An exposed isoleucine on a strand of the target is the meeting point of this interface: loops from both chains of the antibody converge on it. Around that greasy spot lie charged residues, among them arginines and aspartates that a binder must either pair with or avoid. The target is the acetolactate synthase 3 regulatory subunit domain protein from Maricaulaceae. Acetolactate synthase catalyzes an early step in the synthesis of branched-chain amino acids.

The structures and the outcomes described here were all computed, and nothing was measured in a laboratory.

Target sequence: MTDTIEIAFRPAEGSVLRLIGLVERRGFEVRGLDLPAMRPDADARLKLSVRSREPGRSLETLGAQIARTHGVIGVQTRPAQAIAEGAS

Starting antibody, heavy and light variable domains: VH: QVQLVESGGGSVQPGRSLRLSCEASGFTFILILMHWVRQPPGKGLEWVSSINPAGDDTAYADSVKGRFTISRDNARNSLYLQMNSLRLEDTAFYYCAKDSFTPGQPDSFIYYWGQGTLVTVSS VL: QSVLTQPPSASGTPGQRVTISCSGSSSSIVRNLGYWYQQLPGTAPKLLIYRDKRASSGVPDRFSGSRSGTSASLAISGLRSEDEADYYCAANDRSDPFRRVFGTGTKVTVL

The predicted pose of the binder on its target:
């Protein structure tokens, strides 16, 4: 199970590598990456599957740090979810 | 629960200014693109302006460029619209709106709306 | 200027199926057509449909959406008096990712 982060951003030289690097520097291991083909006149979207290297690291805090990065348009964090039956 | 509460609407004469505010709660405000959308009474929805999470990139409808300024205060979870040089055609309900990512897709959309604040421009 | 055209009105009697069309002028201007908002009298818009899915389990099953290229459709089956509202389709602007584009709106009347 991994947490996910989706990032919408305006592409610039090195944007993708800087975003991945930020995540790693903040103590999250990148476990998966999905970058759909970028278009010249639209947002890019980067989806990362991540896992905290140490207990107590906040996915929301990481999202806020990413959101302050130049060119970022939006961040959506989704904590890992337990696999569960449809119990009410 | 996501809540968006607009304030600052009222009646003003043409050429005057108003500042709208939107107080946000129930989500991580600093992560998300925010919008103002307006609706003249009895008419359709019109996108007005948007601002990115950092507050340093904005977009405006042609009808308001140069007169309206969107801004945000991420420490206060607040969104603003400074409306200068108001005209009769600016009369509308103004909605604060929160963008959201579509699950599993690269696109985003407005998911949550405030209840709106009425701006009336009349002599 | 709006690039998403809807019929100004639609009507039906309780229990009937009503469909609302939404047509873009060109796929080069908008993308991701298929979002639908309901606006009950005197209230803010509420998201009903994103693409082909209901926005939440709180949206009744009788609301459904479909999309194809530059057009989209909202269907209301089993029409009820509480469905009397204005309905707007929406899309993203292709050239400005900040901009949201709304349809011209359809007033649904329950006879």
């Amino acid at each position: 199970m991994t947490d996910t982060i989706e990032i919408a951003f305006r592409p610039a030289e090195g944007s993708v590598l800087r975003l991945i690097g930020l995540v790693e520097r903040r103590g999250f291991e990148v476990r998966g990456l999905d970058l759909p083909a970028m278009r010249p006149d639209a947002d890019a979207r980067l989806k990362l599957s991540v896992r905290s290297r140490e207990p107590g690291r906040s996915l929301e805090t990481l999202g806020a740090q990413i959101a302050r990065t130049h060119g970022v348009i939006g961040v959506q964090t989704r904590p890992a979810q337990a696999i569960a039956e449809g119990a009410s | 629960q996501v809540q968006l509460v607009e304030s600052g609407g009222g009646s003003v004469q043409p050429g005057r200014s108003l500042r709208l505010s939107c107080e946000a709660s129930g989500f991580t405000f600093i992560l998300i693109l925010m919008h103002w959308v307006r609706q003249p009474p009895g008419k359709g929805l019109e996108w007005v302006s948007s601002i990115n999470p950092a507050g340093d990139d904005t977009a405006y409808a042609d009808s308001v460029k140069g007169r309206f300024t969107i801004s945000r205060d991420n420490a206060r979870n607040s969104l603003y619209l400074q409306m200068n040089s108001l005209r009769l055609e600016d009369t509308a309900f103004y909605y604060c709106a929160k963008d959201s990512f579509t699950p599993g897709q690269p696109d985003s959309f407005i998911y949550y709306w405030g209840q709106g604040t009425l701006v009336t421009v009349s002599s | 200027q709006s690039v998403l055209t809807q019929p100004p009105s639609a009507s039906g009697t309780p229990g009937q199926r009503v469909t609302i069309s939404c047509s873009g002028s060109s796929s080069s201007i908008v993308r991701n057509l298929g979002y639908w908002y309901q606006q009950l009298p005197g209230t803010a818009p509420k998201l009903l449909i994103y693409r082909d899915k209901r926005a939440s389990s709180g949206v009744p099953d009788r609301f459904s959406g479909s999309r194809s290229g530059t057009s989209a459709s909202l269907a209301i089956s089993g029409l009820r008096s509480e469905d009397e509202a204005d309905y707007y389709c929406a899309a993203n602007d292709r050239s400005d990712p900040f901009r949201r584009v709304f349809g011209t709106g359809t007033k649904v009347t329950v006879l």

Residues are numbered sequentially along each chain as shown. The isoleucine is the target's I73. In the starting design, heavy L33 in CDR-H1, heavy P53 in CDR-H2 and light F98 in CDR-L3 all rested against it. Heavy F101, in CDR-H3, lay across a neighboring surface formed by the target's E6, A8, R45, G74, V75 and Q76. Heavy D57 in CDR-H2 formed a salt bridge with the target's R10. Each round below compared a variant with the current lead, the best design up to that point, which at first was the starting antibody.

The first round made the substitution L31N in heavy CDR-H1. The leucine's side chain rested on the target's G63 and A64, while its backbone hydrogen-bonded with the backbone of V75. The variant underperformed the current lead in silico, so the leucine stayed. The model could not place the asparagine with confidence, leaving no new contacts to read. A likely reason is polarity: asparagine is a poor replacement for a greasy side chain over glycine and alanine.

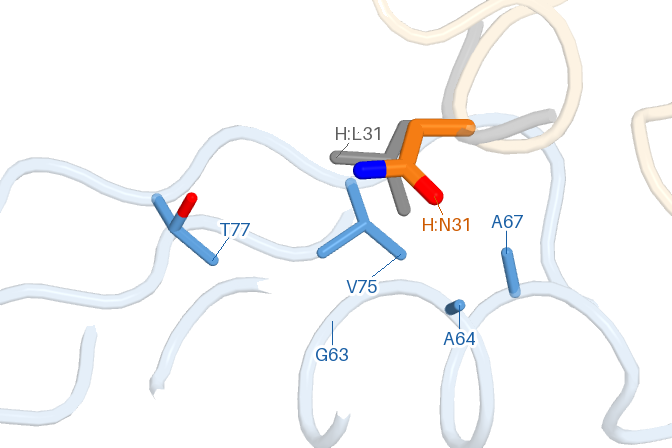
Heavy L31N, with the old side chain in gray, the new one in orange and the target's G63, A64, A67, V75 and T77 in blue. The close-ups each come from a single predicted structure, whose polar contacts are dashed; the description keeps to bonds found in a majority of the models.

Next came P97R in light CDR-L3. The proline lay against the target's D43, with the positively charged R10 not far away. The result was a predicted loss, and the proline was kept. No trustworthy placement emerged for the arginine, so the contacts cannot explain the result. Still, a long, charged side chain had replaced a compact, nonpolar one, and that may have suited the spot poorly even with an aspartate nearby.

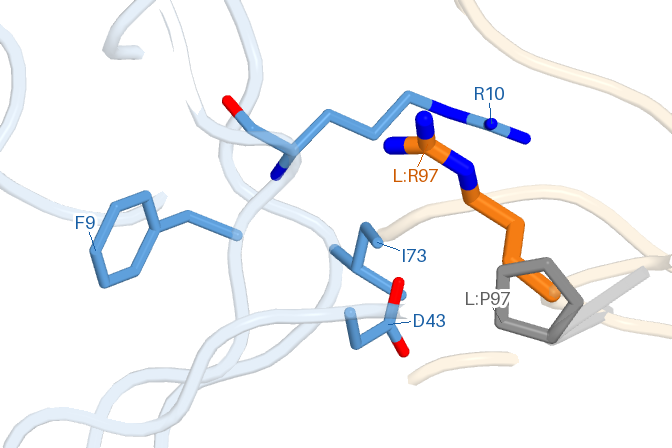
Light P97R laid onto the earlier design's pose, with the target's F9, R10, D43 and I73.

The third round substituted F98L, also in light CDR-L3, where the phenylalanine rested on I73. This variant outperformed the current lead in silico and replaced it. The leucine still lay against I73. Elsewhere, heavy L31 lost its contact with A64, heavy P106 lost its packing on R45, and heavy D107 now sat near the target's D43, acid beside acid. None of those shifts explains a gain. It can only be inferred that a smaller greasy side chain suited I73 at least as well as an aromatic ring.

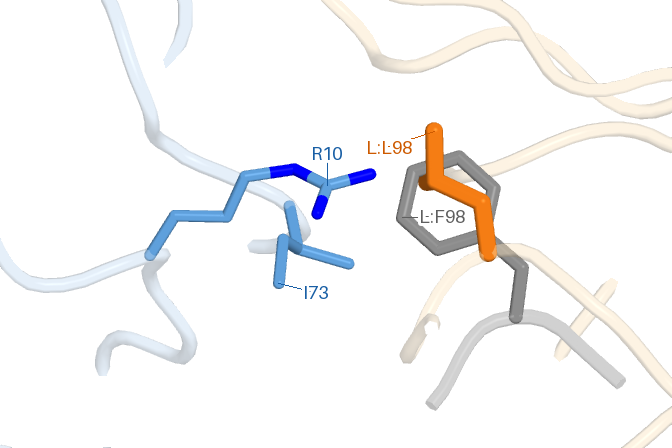
Light F98L beside the target's R10 and I73.

F101Y followed, in heavy CDR-H3. The phenylalanine covered E6, A8, R45, V75 and Q76 of the target. Adding a hydroxyl to the ring brought a predicted loss, and the lead did not change. The tyrosine kept its contacts with A8, R45 and Q76 but no longer touched E6 or V75. The ring itself was still there, so the added polarity on a largely greasy footprint is the likely cause.

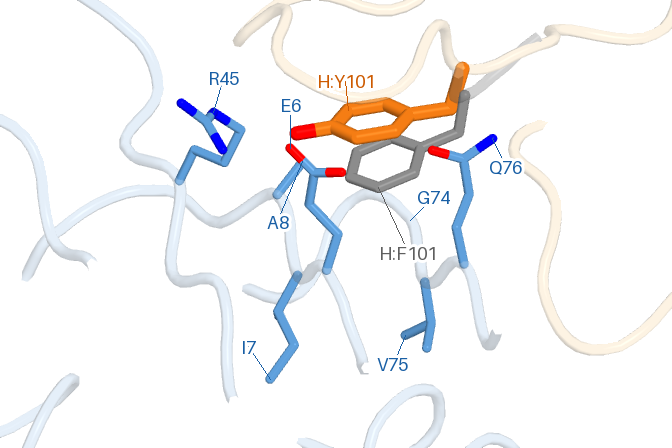
Heavy F101Y with the target's E6, I7, A8, R45, G74, V75 and Q76.

The next round made N52D in heavy CDR-H2. The asparagine's side chain hydrogen-bonded to the backbone of the target's V72. Here the predicted loss was large, and the asparagine remained. The aspartate could not be placed reliably. The two side chains are close in size, and the main difference is a negative charge, so the charge is the likeliest culprit.

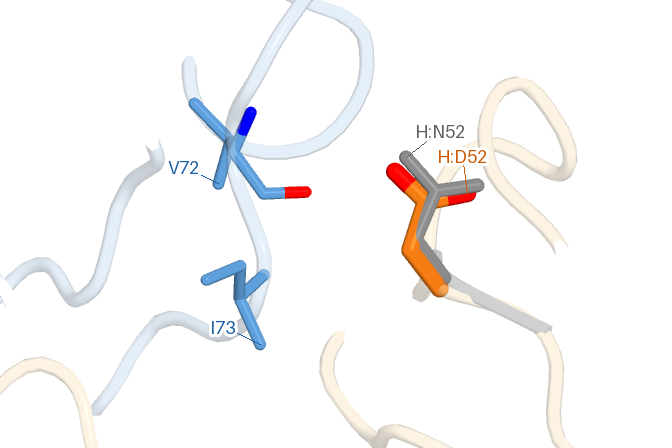
Heavy N52D laid onto the earlier design's pose, with the target's V72 and I73.

D57Y changed another CDR-H2 position on the heavy chain, the aspartate that held R10 in a salt bridge. The variant underperformed in silico and was set aside. The tyrosine did reach R10, both hydrogen-bonding to it and lying against it. However, light D96 lost its own salt bridge with R10, and light P97 lost its contact there too. The inference is that a neutral ring, even one that touches the arginine, did not make up for the missing negative charge.

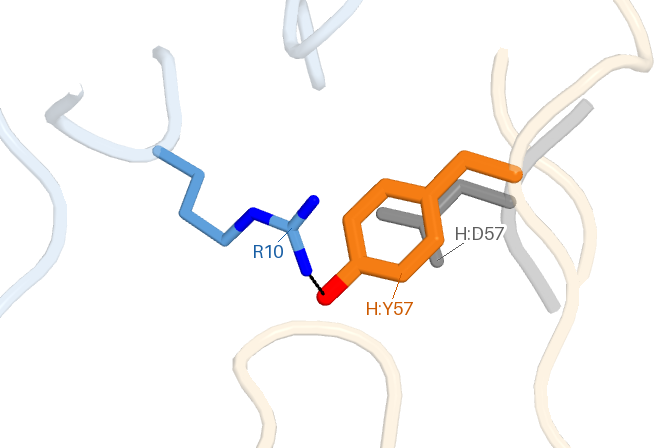
Heavy D57Y at the target's R10.

Two heavy-chain substitutions then came together: I30K in CDR-H1 and F101T in CDR-H3. The isoleucine rested on A64, and the phenylalanine covered E6, A8, R45, V75 and Q76. The pair gave a large predicted loss, and neither was carried forward. Neither new side chain was placed with confidence. Both changes put a polar or charged group where a greasy one had been, which probably hurt, but the round cannot say how much each contributed.

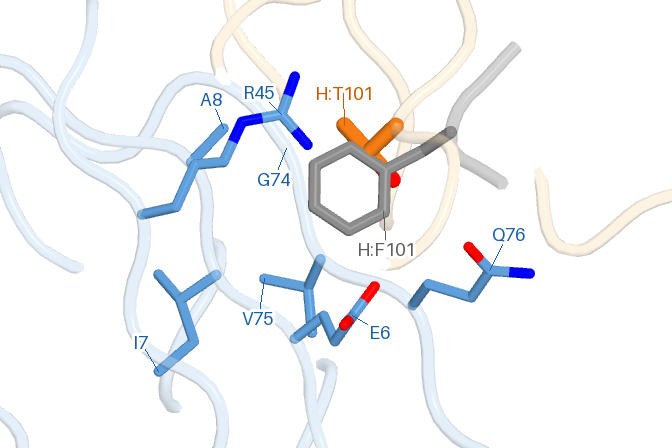
Heavy F101T with the target's E6, I7, A8, R45, G74, V75 and Q76.

On the light chain, R94S was made in CDR-L3. The arginine lay along the target's D41. The result was a predicted loss, so the arginine stayed. The serine made only glancing contact with D41, while light R31 moved close to the target's R39, placing two positive charges near each other. Serine is shorter and carries no charge to offer an aspartate, which is a reasonable explanation for the drop.

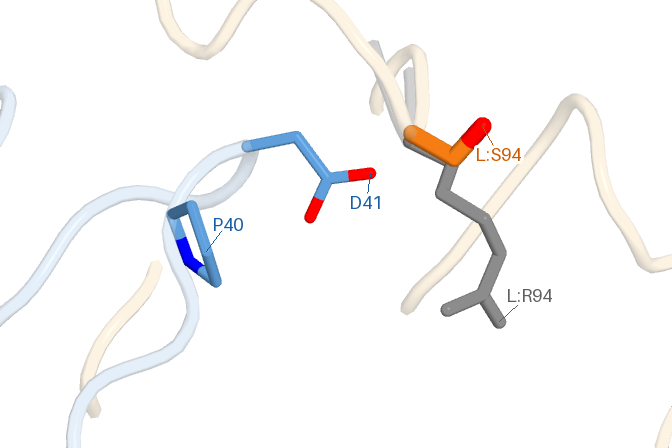
Light R94S near the target's P40 and D41.

Another paired round combined L31Y in heavy CDR-H1 with T102I in heavy CDR-H3. In the current lead, L31 rested on G63 and shared a backbone-to-backbone hydrogen bond with V75, while T102 had no lasting contact with the target. The double variant showed a large predicted gain and became the current lead. Y31 kept the backbone bond, spread over G63, V75 and T77, and hydrogen-bonded through its side chain to the backbone of E60. I102 only grazed R45, and F101 lost its contact with A8. The contacts point toward the tyrosine, whose ring offers more surface than leucine, but the two substitutions were not tested apart.

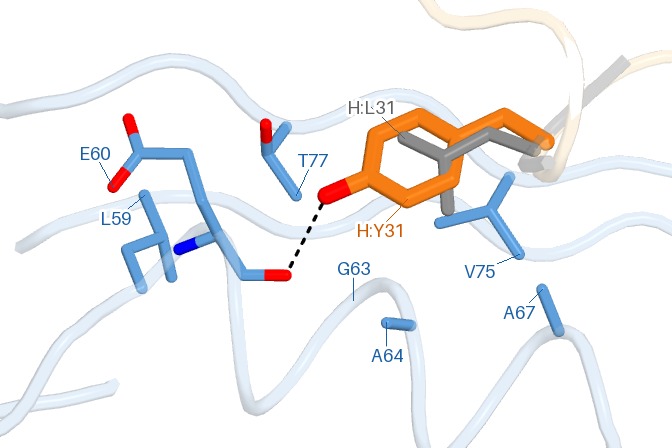
Heavy L31Y with the target's L59, E60, G63, A64, A67, V75 and T77.

R31V came next, in light CDR-L1. The arginine lay against D41, A42 and D43 of the target and formed a salt bridge with D43. The valine variant underperformed the current lead in silico and was not kept. Valine held no lasting contact with the target. Light P97 picked up a contact with D43, and heavy D107 no longer crowded that aspartate, yet neither change offset the loss. The simplest inference is that a positive charge was useful beside these acids.

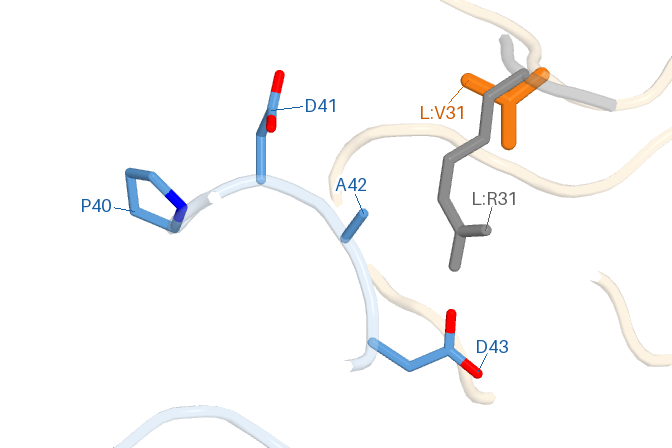
Light R31V with the target's P40, D41, A42 and D43.

The following round returned to light CDR-L3 with L98E. The leucine, carried forward from the earlier F98L change, rested on I73. This was a predicted loss, and the leucine held its place. The glutamate formed a salt bridge with R10, and heavy F101 regained A8, but the contact with I73 was gone. R10 already had acidic partners in heavy D57 and light D96, so another acid probably added less than the greasy contact had supplied.

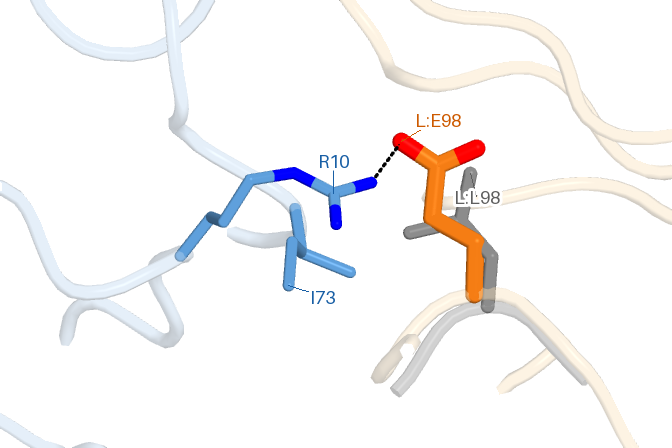
Light L98E with the target's R10 and I73.

D107G then changed heavy CDR-H3. The aspartate sat close to the target's D43, negative beside negative, while its backbone hydrogen-bonded to R45. Glycine brought a predicted gain and was carried forward. Its backbone now hydrogen-bonded to both D43 and R45. Nearby, F101 touched A8 again, the backbone of I102 bonded to R45, and P106 reached P36. Light R31 lost its salt bridge with D43 and its contact with D41. Removing a negative charge from beside an aspartate is the likely benefit.

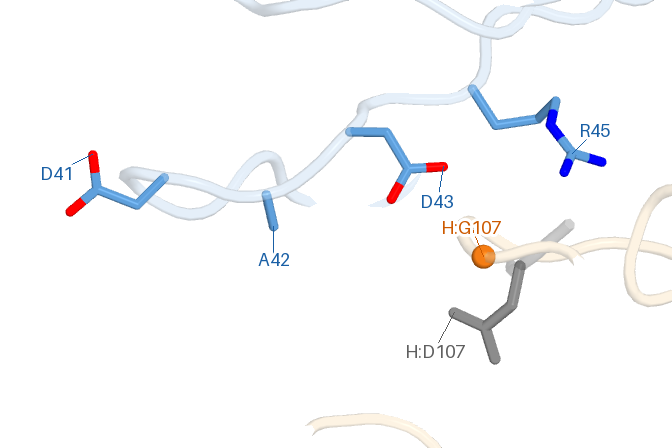
Heavy D107G with the target's D41, A42, D43 and R45.

Light CDR-L3 changed again with P97E. In the current lead the proline touched R10, D43 and I73. The outcome was a large predicted loss, and the proline was retained. The glutamate kept only I73. Light R31 recovered its salt bridge with D43, and heavy F101 and P103 gained contacts with Q76, but I102 lost its backbone bond to R45 and P106 came away from P36 and R45. As with P97R, a charged side chain had replaced a compact, nonpolar one, which is the probable problem.

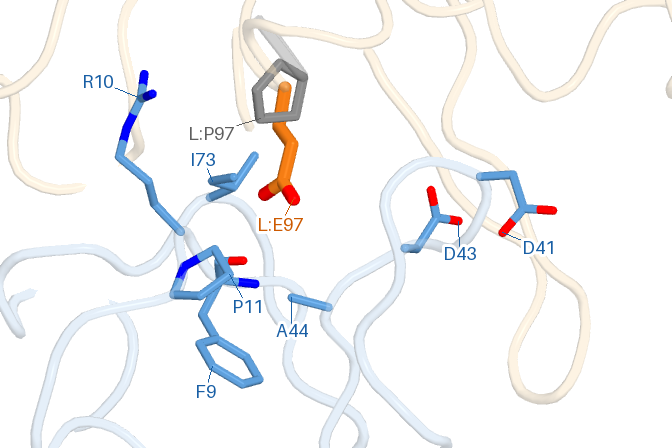
Light P97E with the target's F9, R10, P11, D41, D43, A44 and I73.

In heavy CDR-H2, D56S replaced an aspartate that hydrogen-bonded to the target's H70. The variant underperformed in silico, leaving the current lead in place. The serine had no lasting contact with the target. It is shorter and uncharged, so losing the polar link to the histidine plausibly accounts for the drop.

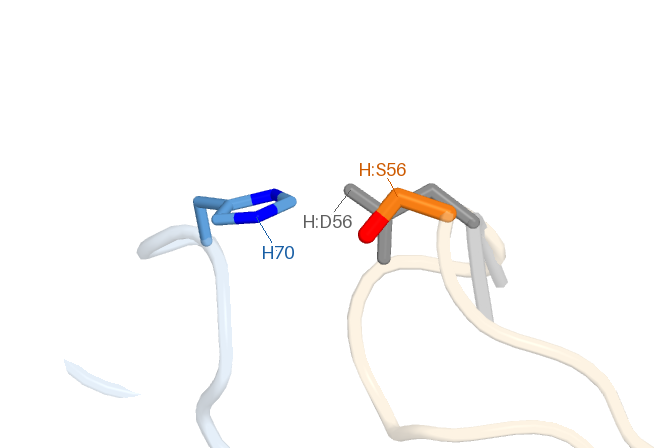
Heavy D56S at the target's H70.

N52S revisited heavy CDR-H2 at the asparagine whose side chain hydrogen-bonded to the backbone of V72. The computed ranking was essentially unchanged, and the asparagine was kept. The serine merely brushed V72, so that hydrogen bond seems to have counted for little in the prediction. Taken with N52D, this suggests that a small, neutral, polar side chain was tolerated here and a negative charge was not.

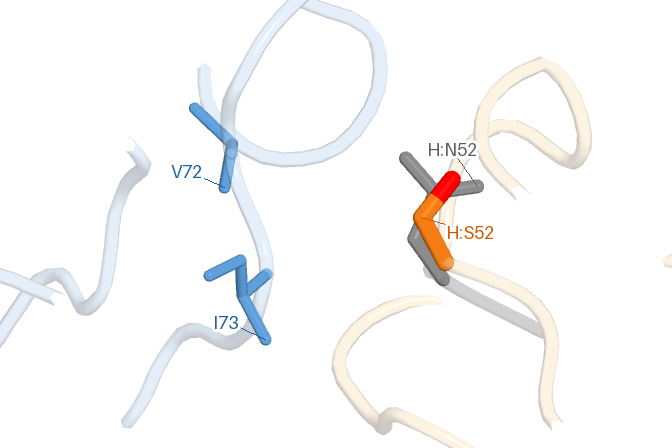
Heavy N52S with the target's V72 and I73.

Y31F tested the newer tyrosine in heavy CDR-H1. That tyrosine hydrogen-bonded to both the backbone and the side chain of E60, lay against G63, V75 and T77, and shared the backbone bond with V75. The predicted effect was level with the current lead, and the tyrosine stayed. Phenylalanine gave up the bonds to E60 but kept the backbone bond and covered E60, G63, A64, V75 and T77. The aromatic ring therefore appears to matter more than the hydroxyl, with wider packing perhaps balancing the lost bonds.

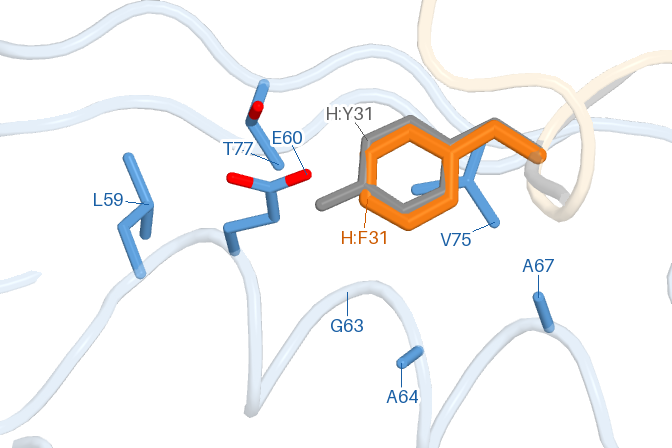
Heavy Y31F with the target's L59, E60, G63, A64, A67, V75 and T77.

P53K followed in heavy CDR-H2, where the proline rested on A67 and I73. It produced a large predicted loss, and the proline was kept. The lysine could not be placed with confidence, so there are no contacts to interpret. A long, positively charged side chain is, however, an unlikely match for an alanine and an isoleucine.

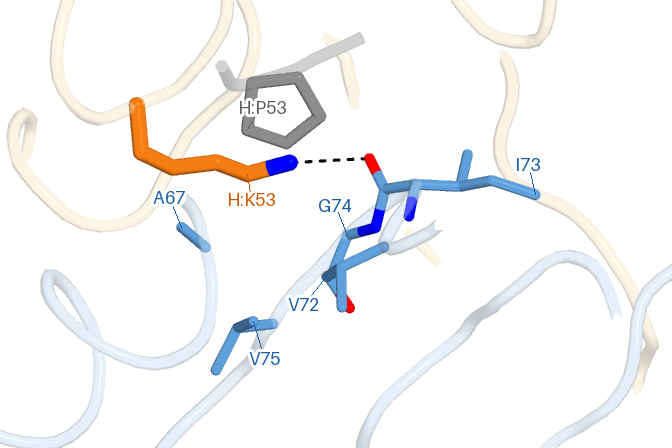
Heavy P53K with the target's A67, V72, I73, G74 and V75.

I30S then changed heavy CDR-H1 on its own. The isoleucine rested on A64. Serine gave a predicted loss and was not adopted. It only skimmed A67, and heavy P106 lost its contacts with P36 and R45, although heavy L33 gained a backbone-to-backbone hydrogen bond with I73. Replacing a greasy side chain with a small polar one is the likely weakness.

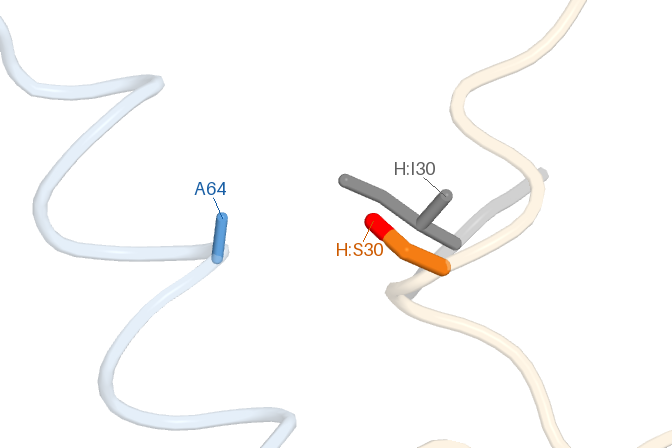
Heavy I30S at the target's A64.

That was the last round. The overall best was the design that emerged from D107G, carrying light F98L and heavy L31Y, T102I and D107G. It outperformed the starting antibody by a large predicted margin.

Final design, heavy and light variable domains: VH: QVQLVESGGGSVQPGRSLRLSCEASGFTFIYILMHWVRQPPGKGLEWVSSINPAGDDTAYADSVKGRFTISRDNARNSLYLQMNSLRLEDTAFYYCAKDSFIPGQPGSFIYYWGQGTLVTVSS VL: QSVLTQPPSASGTPGQRVTISCSGSSSSIVRNLGYWYQQLPGTAPKLLIYRDKRASSGVPDRFSGSRSGTSASLAISGLRSEDEADYYCAANDRSDPLRRVFGTGTKVTVL

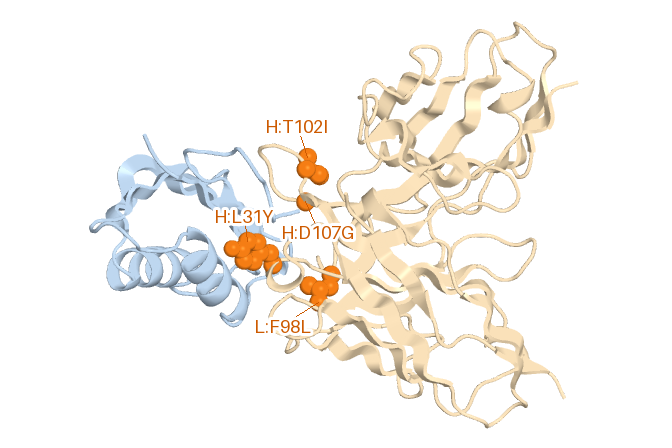
The whole final complex, with the target in pale blue, the binder in pale orange and the side chains that differ from the start as orange spheres.

For this target, the predictions favor a greasy center with well-placed charges around it. At I73, they favor nonpolar side chains: leucine at light 98 ranked above phenylalanine, and glutamate ranked below leucine despite gaining a salt bridge. Compact prolines are favored at heavy 53, over A67 and I73, and at light 97, between R10, D43 and I73. Lysine at the first, and a charge of either sign at the second, brought predicted losses.

Over the helix residues G63 and A64 and the strand residues V75 and T77, an aromatic ring at heavy 31 looks favorable. Tyrosine and phenylalanine ranked alike, and asparagine fell below the original leucine. The large gain that came with tyrosine was shared with T102I, so its exact size at this position is unknown. Heavy 30 is better kept greasy against A64, since serine alone was predicted to be worse. Heavy F101 is best left as phenylalanine across E6, A8, R45, V75 and Q76. Even tyrosine cost something there, while the threonine result remains tied to I30K.

Charge should follow the target's own. R10 favors an acid at heavy 57, and H70 favors the aspartate at heavy 56. Around D41 and D43, arginines at light 31 and 94 are favored over the neutral residues tested, and an acid at heavy 107 is best avoided, with glycine the better choice. At heavy 52, near the backbone of V72, asparagine and serine were predicted to be equivalent, while aspartate was strongly disfavored. The broad lesson is to keep charge off the greasy center, and to place it at the rim only where it meets its opposite.